A tryptophan in a loop gives this site its character: broad, flat and aromatic, it sits among methionines, a proline and a leucine, with a helix of mixed greasy and polar residues close by. It belongs to ribosomal RNA large subunit methyltransferase H from Rhodospirillales, an enzyme that methylates ribosomal RNA; the chain modelled here may be one domain of it. The binder is a small helical protein of 73 residues. Everything below is computed, not measured: a structure prediction model supplies the poses, and its interface score, rather than any assay, settles how each variant fares.

Target sequence: MNFNIIAVGRMKPGPLKNIWDEYQKRLWWRVTIKEVAEKNDFGKNEMRKREAKLLRANIAQGFPVIAMDQRGQTFTSEKFSDCINDFQSNGYNHLNFLIGGSNGLEKTILESCQLTLSMGLMTWPHMLARIMLIEQIYRSQCILNNHPYHK

Starting binder: SSSLVDEIAEELKNAKDPEAAVRLLFELMRKYQAGEISKEELLKLFAAAVEKFGNEEFEEAYEEAKENLAKAS

Co-folded model of the target and the binder:
């Protein structure tokens, strides 16, 4: 399974980047991240619209798109791993994940996604949300490899 | 809840590096999502991590968390 993460904002060298790199090393699934950023400053609604255009431009066509947004469903790690397994069983070998910046995701991009997932009751800082996502992908790899024989 | 906050505060005080502190923050965020700690307790410990390690990355994440929690109903 290949994961195409498209995220608003550029992560600086530092502790979060180091943790990201550690998960990258532990994963045998391929995970890539494309960072996008609007260079000009606009109002919040316009920023969301411009960021959505940048996100859309980097989606791998023909594959499912999953948005990470507080307005979405909350999954346990087991349900998240089942979701990945279900997409794979339906013949998809790539998944797109969208992570907004501090302005959040524009509503119409959510409506075009196959699934919207929440990390909980609050919108996490957008740089932490990326680490939460790659950790959940790693947990799913662990769960799917350690499934009981008779499921 | 105050004893849970005190335990995690002690672990954060003893954290050897920023990566350990980030992992503790993830535990706090999970406990907040589960209703085990308040948003005030979460922010207190987040601020402690910023104070201890004092880097721009944690400061930005802390300010964003404050804004996001202020918008939550």
């Amino acid at each position: 399974m290949n994961f195409n993460i498209i995220a608003v904002g550029r992560m600086k060298p530092g502790p979060l980047k180091n943790i990201w790199d550690e998960y990258q090393k532990r994963l045998w699934w391929r995970v890539t991240i494309k960072e996008v950023a609007e260079k000009n400053d606009f109002g919040k609604n316009e920023m969301r619209k411009r960021e959505a255009k940048l996100l859309r431009a980097n989606i791998a066509q023909g594959f499912p798109v999953i948005a990470m947004d507080q307005r979405g469903q909350t999954f346990t790690s087991e349900k998240f791993s089942d979701c990945i397994n279900d997409f794979q069983s339906n013949g998809y070998n790539h998944l797109n994940f969208l992570i907004g910046g501090s302005n959040g995701l524009e509503k119409t991009i959510l409506e075009s996604c196959q699934l919207t997932l929440s990390m909980g009751l609050m919108t996490w800082p957008h740089m932490l949300a990326r680490i939460m996502l790659i950790e959940q992908i790693y947990r799913s790899q662990c769960i799917l490899n350690n499934h009981p024989y008779h499921k | 809840s105050s004893s849970l906050v005190d335990e995690i505060a002690e672990e954060l005080k003893n954290a050897k590096d920023p990566e350990a502190a980030v992992r503790l923050l993830f535990e706090l965020m999970r406990k907040y999502q589960a209703g085990e700690i308040s948003k005030e307790e979460l922010l207190k410990l987040f601020a402690a991590a910023v104070e201890k390690f004092g880097n721009e990355e944690f400061e930005e994440a802390y300010e964003e968390a404050k804004e996001n929690l202020a918008k939550a109903s």

The tryptophan is the target's W124. In the starting model, the binder's M29 and L42 rest against it, on helices 2 and 3. Helix 2 also runs along the target's P15 and I19 through the binder's P18, E19 and V22, while helix 4 places E64 beside the target's S102, P125 and H126. Each round below is compared with the running best, which at first is this starting design.

The first round tests the mutation E64N on helix 4. Predicted affinity falls sharply, and the running best keeps E64. That glutamate sits against the target's S102, P125 and H126, with hydrogen bonds to both the side chain and the backbone of H126. With N64, the model offers no pose it can trust, so there are no new contacts to compare. The loss probably reflects the shorter, uncharged side chain, which cannot replace a glutamate beside a histidine.

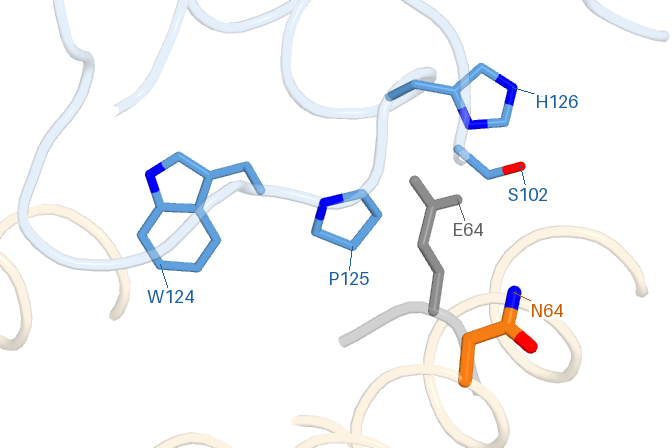
Close-up of E64N laid onto the earlier design's pose, with the old side chain gray, the new one orange and the target's S102, W124, P125 and H126 blue. In every panel, a dashed line is a polar contact in that particular model; the description keeps to bonds found in a majority of the models.

Next come two mutations together, P18I near the start of helix 2 and L42K on helix 3. The pair is strongly disfavored by the calculation and is not carried forward. Before the change, P18 touches the target's P15 and L42 lies against W124. Afterward the predicted pose is unreliable, so neither mutation can be blamed separately. A charged lysine in place of a leucine beside a tryptophan is a plausible contributor.

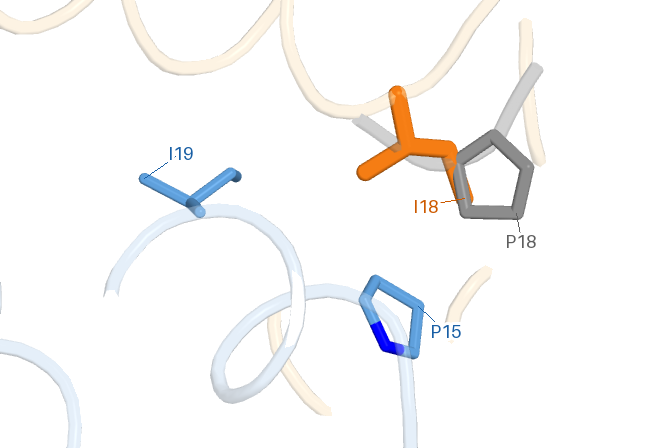
Close-up of P18I, with the target's P15 and I19 drawn.

P18V then appears alone. The modelled interaction gets weaker, though not drastically, and P18 stays. Both proline and valine rest against the target's P15, so the listed contacts do not explain the drop. One possibility is that proline's rigidity suits this position near the start of a helix, a benefit that a contact list would miss.

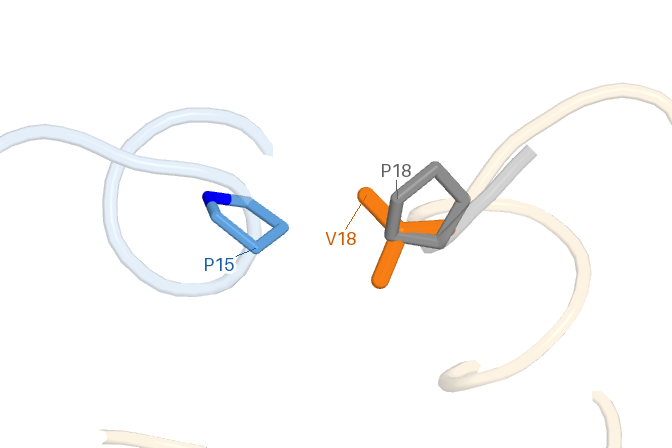
Close-up of P18V, with the target's P15 drawn.

Y32E on helix 2 and N68L on helix 4 arrive as a pair. By the score, the double mutant is inferior, and both original residues remain. Y32 had leaned on the target's M122, whereas E32 finds no lasting partner. N68 had touched T123 and hydrogen-bonded to its backbone; L68 gives up that bond but spreads over T123, W124 and P125. The likeliest weakness is a charge facing a greasy methionine, though the lost hydrogen bond may matter too, and the round cannot separate them.

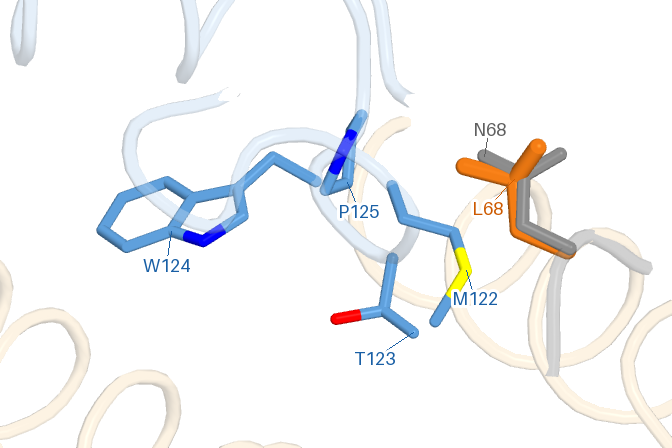
Close-up of N68L, with the target's M122, T123, W124 and P125 drawn.

Another pair follows: Q33N on helix 2 and A61L on helix 4. The predicted effect is positive, and both mutations enter the running best. Q33 had sat against G120 and L121 and hydrogen-bonded to the backbone of L121; N33 instead bonds to the backbone of G120. L61 keeps A61's contacts with P125 and L128 and adds L16. Elsewhere, the binder's R23 gains a salt bridge with the target's E22. The larger greasy side chain at 61 may well help, but the gain belongs to the pair.

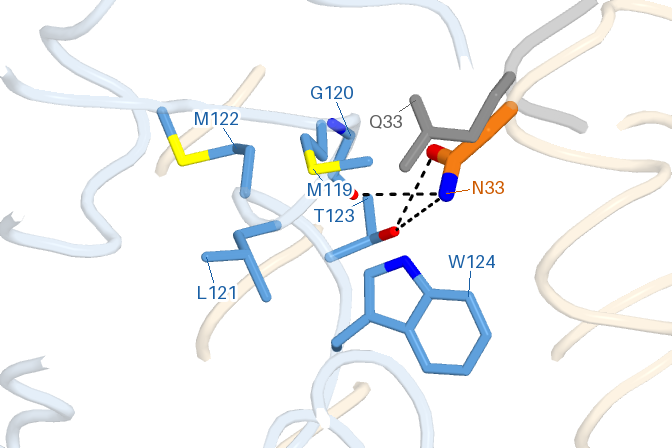
Close-up of Q33N, with the target's M119, G120, L121, M122, T123 and W124 drawn.

With L61 kept, the next round combines P18V with N33Q, which restores the original glutamine. Predicted affinity falls, and P18 and N33 stay. Q33 now reaches G120 and W124 and hydrogen-bonds to the backbone of L121 and M122, so this corner looks richer, not poorer. V18 still meets P15, but the binder's E19 loses its contact with P15 and A65 loses P125. P18V was already unfavorable alone in the starting design, so it may account for some of the loss; the share due to N33Q is unknown.

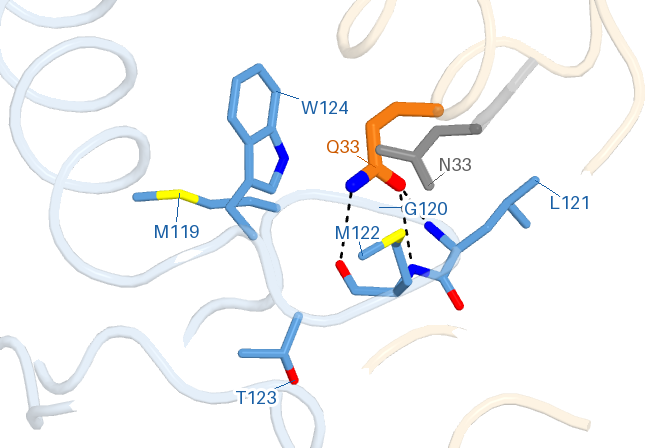
Close-up of N33Q, with the target's M119, G120, L121, M122, T123 and W124 drawn.

E19N, on helix 2, is a single mutation. It is disfavored by the calculation, and E19 remains. The glutamate touches the target's P15 and N18 and hydrogen-bonds to N18. The asparagine keeps the bond and the contact with N18 but loses P15. Its shorter side chain probably lacks the reach to serve both.

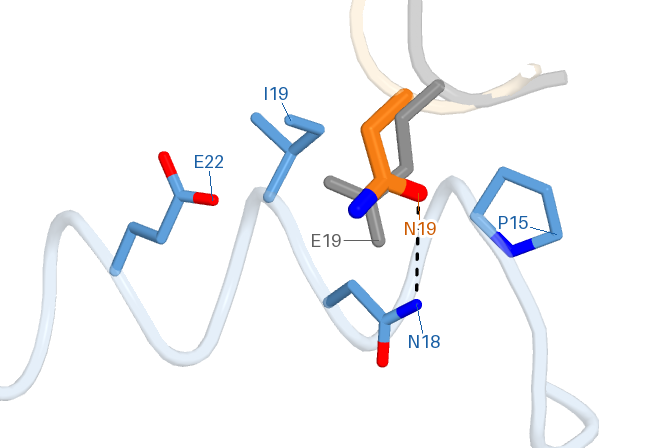
Close-up of E19N, with the target's P15, N18, I19 and E22 drawn.

R23L on helix 2 is paired with E64D on helix 4. The modelled interaction becomes far weaker, and neither is adopted. L23 still rests against the target's I19 but cannot form R23's salt bridge with E22. D64 preserves the negative charge and the hydrogen bonds to H126, yet loses its packing against S102 and H126. Both a missing positive charge and a shortened acid are reasonable suspects, with no way to divide the loss between them.

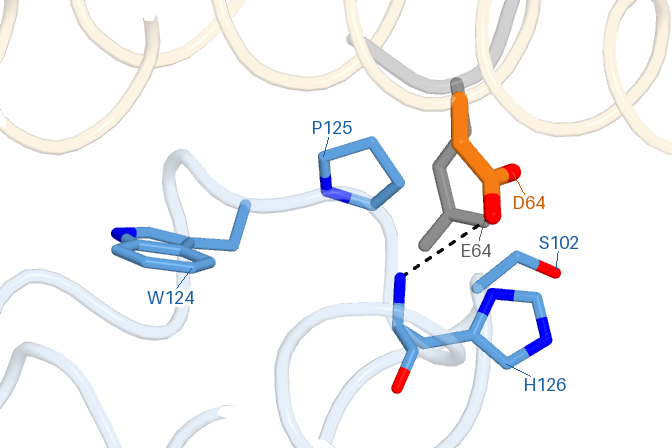
Close-up of E64D, with the target's S102, W124, P125 and H126 drawn.

F26M changes the middle of helix 2. The variant is superior by the score and becomes the running best. F26 and M26 touch the same target residues, W124, I131 and M132, so the contacts do not show where the gain comes from. Methionine's flexible, unbranched side chain may settle among these neighbors more easily than a rigid ring.

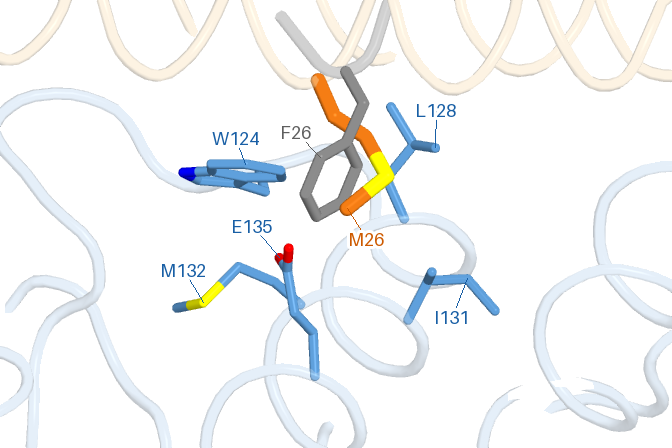
Close-up of F26M, with the target's W124, L128, I131, M132 and E135 drawn.

On helix 4, E57F replaces an acid with an aromatic ring. The predicted effect is negative, and E57 is retained. Both side chains lie against the target's P15 and L16. Around them, M26 picks up L128 while L61 loses L16. The bulky ring may be crowding L61 away from that leucine.

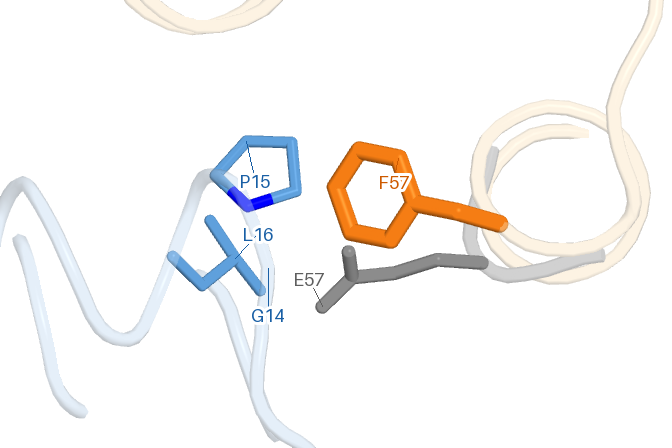
Close-up of E57F, with the target's G14, P15 and L16 drawn.

E64K returns to the acid on helix 4 and reverses its charge. Predicted affinity drops steeply, so E64 stays. K64 keeps only the contact with P125; the packing against S102 and H126 disappears, as do the hydrogen bonds to H126. The binder's E67 also loses its salt bridge with the target's K44. A positive side chain is probably a poor substitute for an acid beside this histidine.

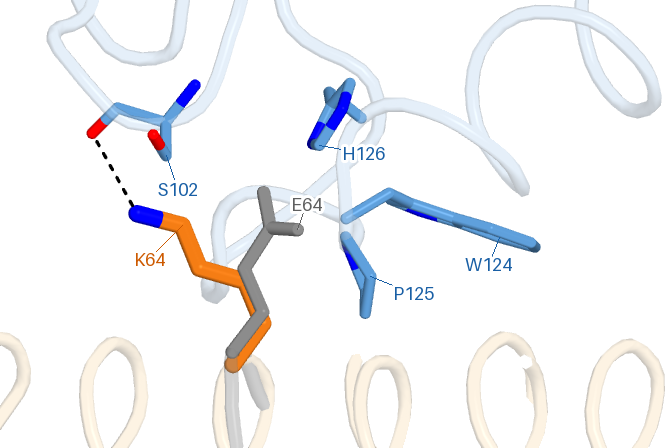
Close-up of E64K, with the target's S102, W124, P125 and H126 drawn.

E19Y puts a large ring at position 19. It proves inferior by the score and is not kept. E19 touches P15, N18 and I19 and hydrogen-bonds to N18. Y19 makes only glancing contact with P15 and I19 and misses N18 altogether. The broad, stiff ring probably fits this stretch of target helix less well than a slender chain.

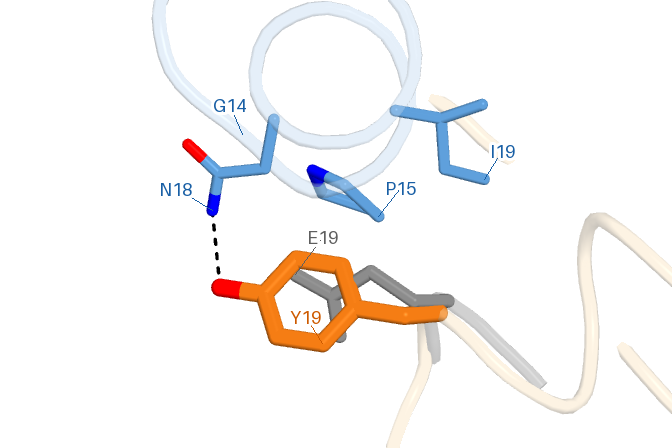
Close-up of E19Y, with the target's G14, P15, N18 and I19 drawn.

P18N tries a polar residue near the start of helix 2. The calculation disfavors it, and the proline remains. N18 of the binder still touches P15 of the target, though M26 loses M132 farther along the helix. As with valine, the direct contact survives while the prediction worsens, which again fits a role for proline's rigidity.

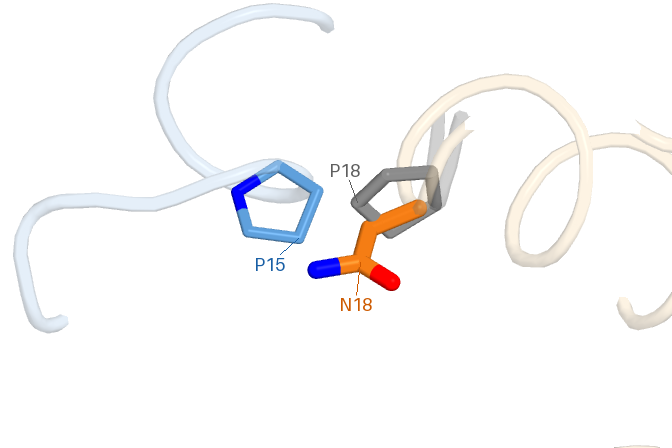
Close-up of P18N, with the target's P15 drawn.

N55L lies in the loop before helix 4. Predicted affinity is essentially unchanged, and N55 stays in the running best. N55 has no steady partner on the target, while L55 reaches P15. F46 gains L128, but E57 loses L16, so the new greasy contact may simply be offset.

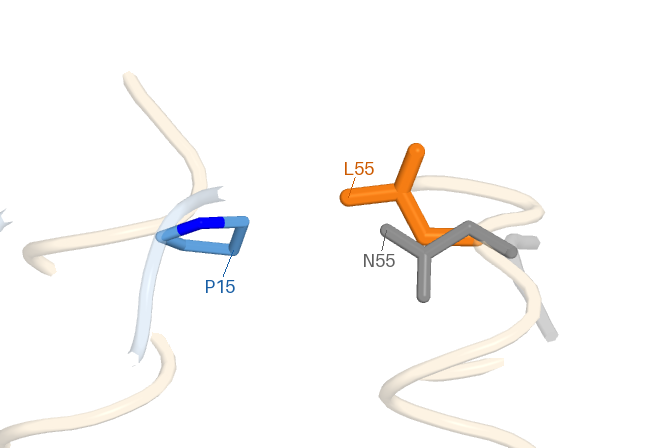
Close-up of N55L, with the target's P15 drawn.

F46L on helix 3 and E57L on helix 4 are made together. The modelled interaction weakens, and both are dropped. F46 has only a slight hold on L128, and L46 has none. L57 covers the same P15 and L16 as E57, but L61 again loses L16, as it does with E57F. That shared loss may matter, although F46L could also contribute.

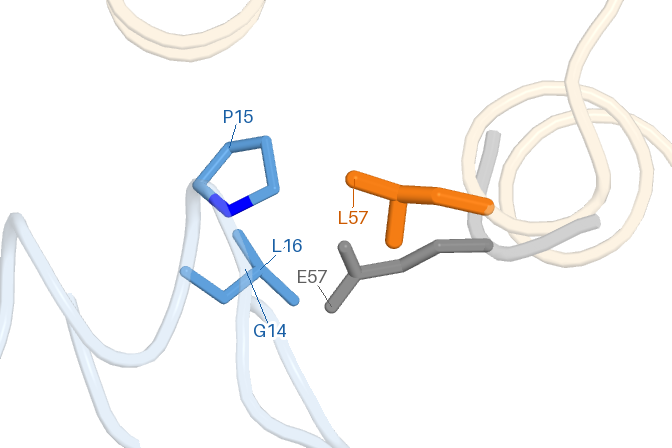
Close-up of E57L, with the target's G14, P15 and L16 drawn.

L42M on helix 3 comes with A72L near the binder's end. The score barely moves, and the running best is left as it is. L42 only grazes M122 and A72 touches nothing consistently; M42 and L72 both settle against M122. Added greasy contact at this edge seems to bring little predicted benefit, at least for the pair.

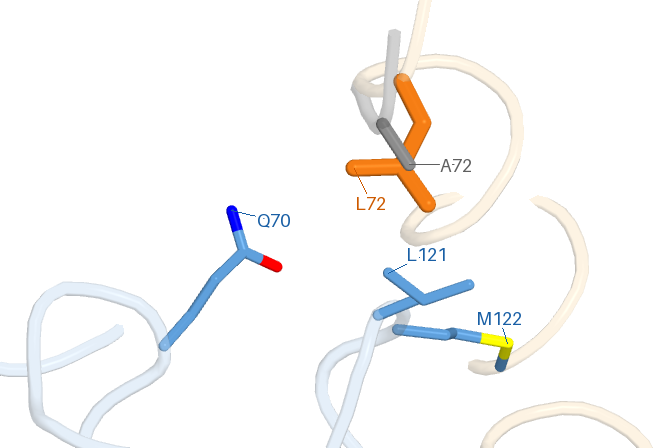
Close-up of A72L, with the target's L121 and M122 drawn.

E19M swaps the acid on helix 2 for a greasy chain of similar length. The calculation finds no real difference, and E19 is kept. M19 holds the contacts with P15, N18 and I19 but loses the hydrogen bond to N18. Reach and flexibility may therefore matter more here than charge.

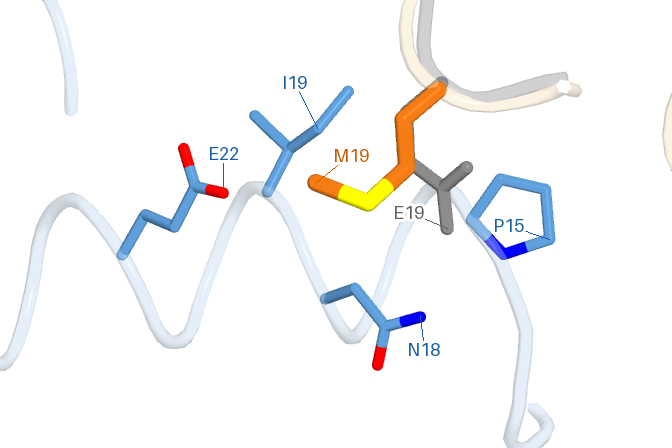
Close-up of E19M, with the target's P15, N18, I19 and E22 drawn.

The overall best is therefore the starting design carrying Q33N, A61L and F26M. Its predicted improvement over the start is large, and its modelled interface is confident.

Final binder: SSSLVDEIAEELKNAKDPEAAVRLLMELMRKYNAGEISKEELLKLFAAAVEKFGNEEFEELYEEAKENLAKAS

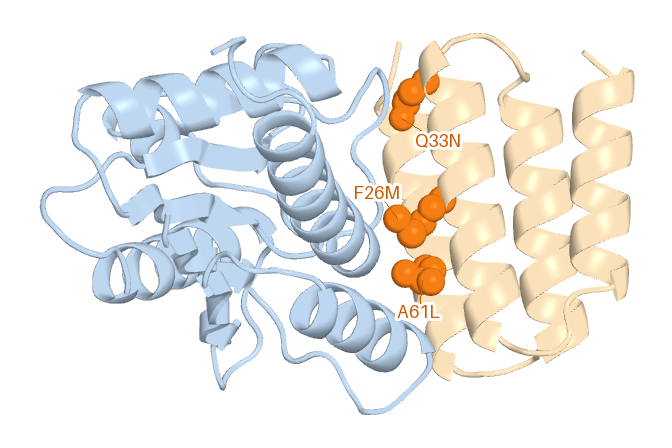
The whole final complex, with the target pale blue, the binder pale orange and the side chains that differ from the start shown as orange spheres.

What the predictions favor is a greasy surface framed by a few well-placed polar groups. Against W124, I131 and M132, position 26 does better with flexible methionine than with phenylalanine. Near P15, proline is preferred at position 18: valine and asparagine each lose ground alone, while isoleucine was seen only alongside L42K. Position 19 wants a long, slender side chain, either glutamate or methionine, and not short asparagine or bulky tyrosine.

Glutamate at 64 is the clearest requirement. Asparagine and lysine each cause a large predicted loss beside H126, and aspartate fares just as badly, though only in company with R23L. Keeping arginine at 23, opposite the target's E22, is sensible but not proven separately. Glutamate is also the safer choice at 57, since phenylalanine is worse alone and leucine is worse alongside F46L.

Asparagine at 33 and leucine at 61 are favored as a pair, with their separate contributions unresolved. Y32 and N68 are likewise worth keeping near M122 and T123, as they were replaced only together. Positions 42, 55 and 72 offer little to gain from extra greasy bulk, and a lysine at 42 is best avoided, with the caution that it was tried only beside P18I. The broader lesson is that touching the same target residues does not guarantee an equal prediction: the size, flexibility and charge of the side chain making the contact also count.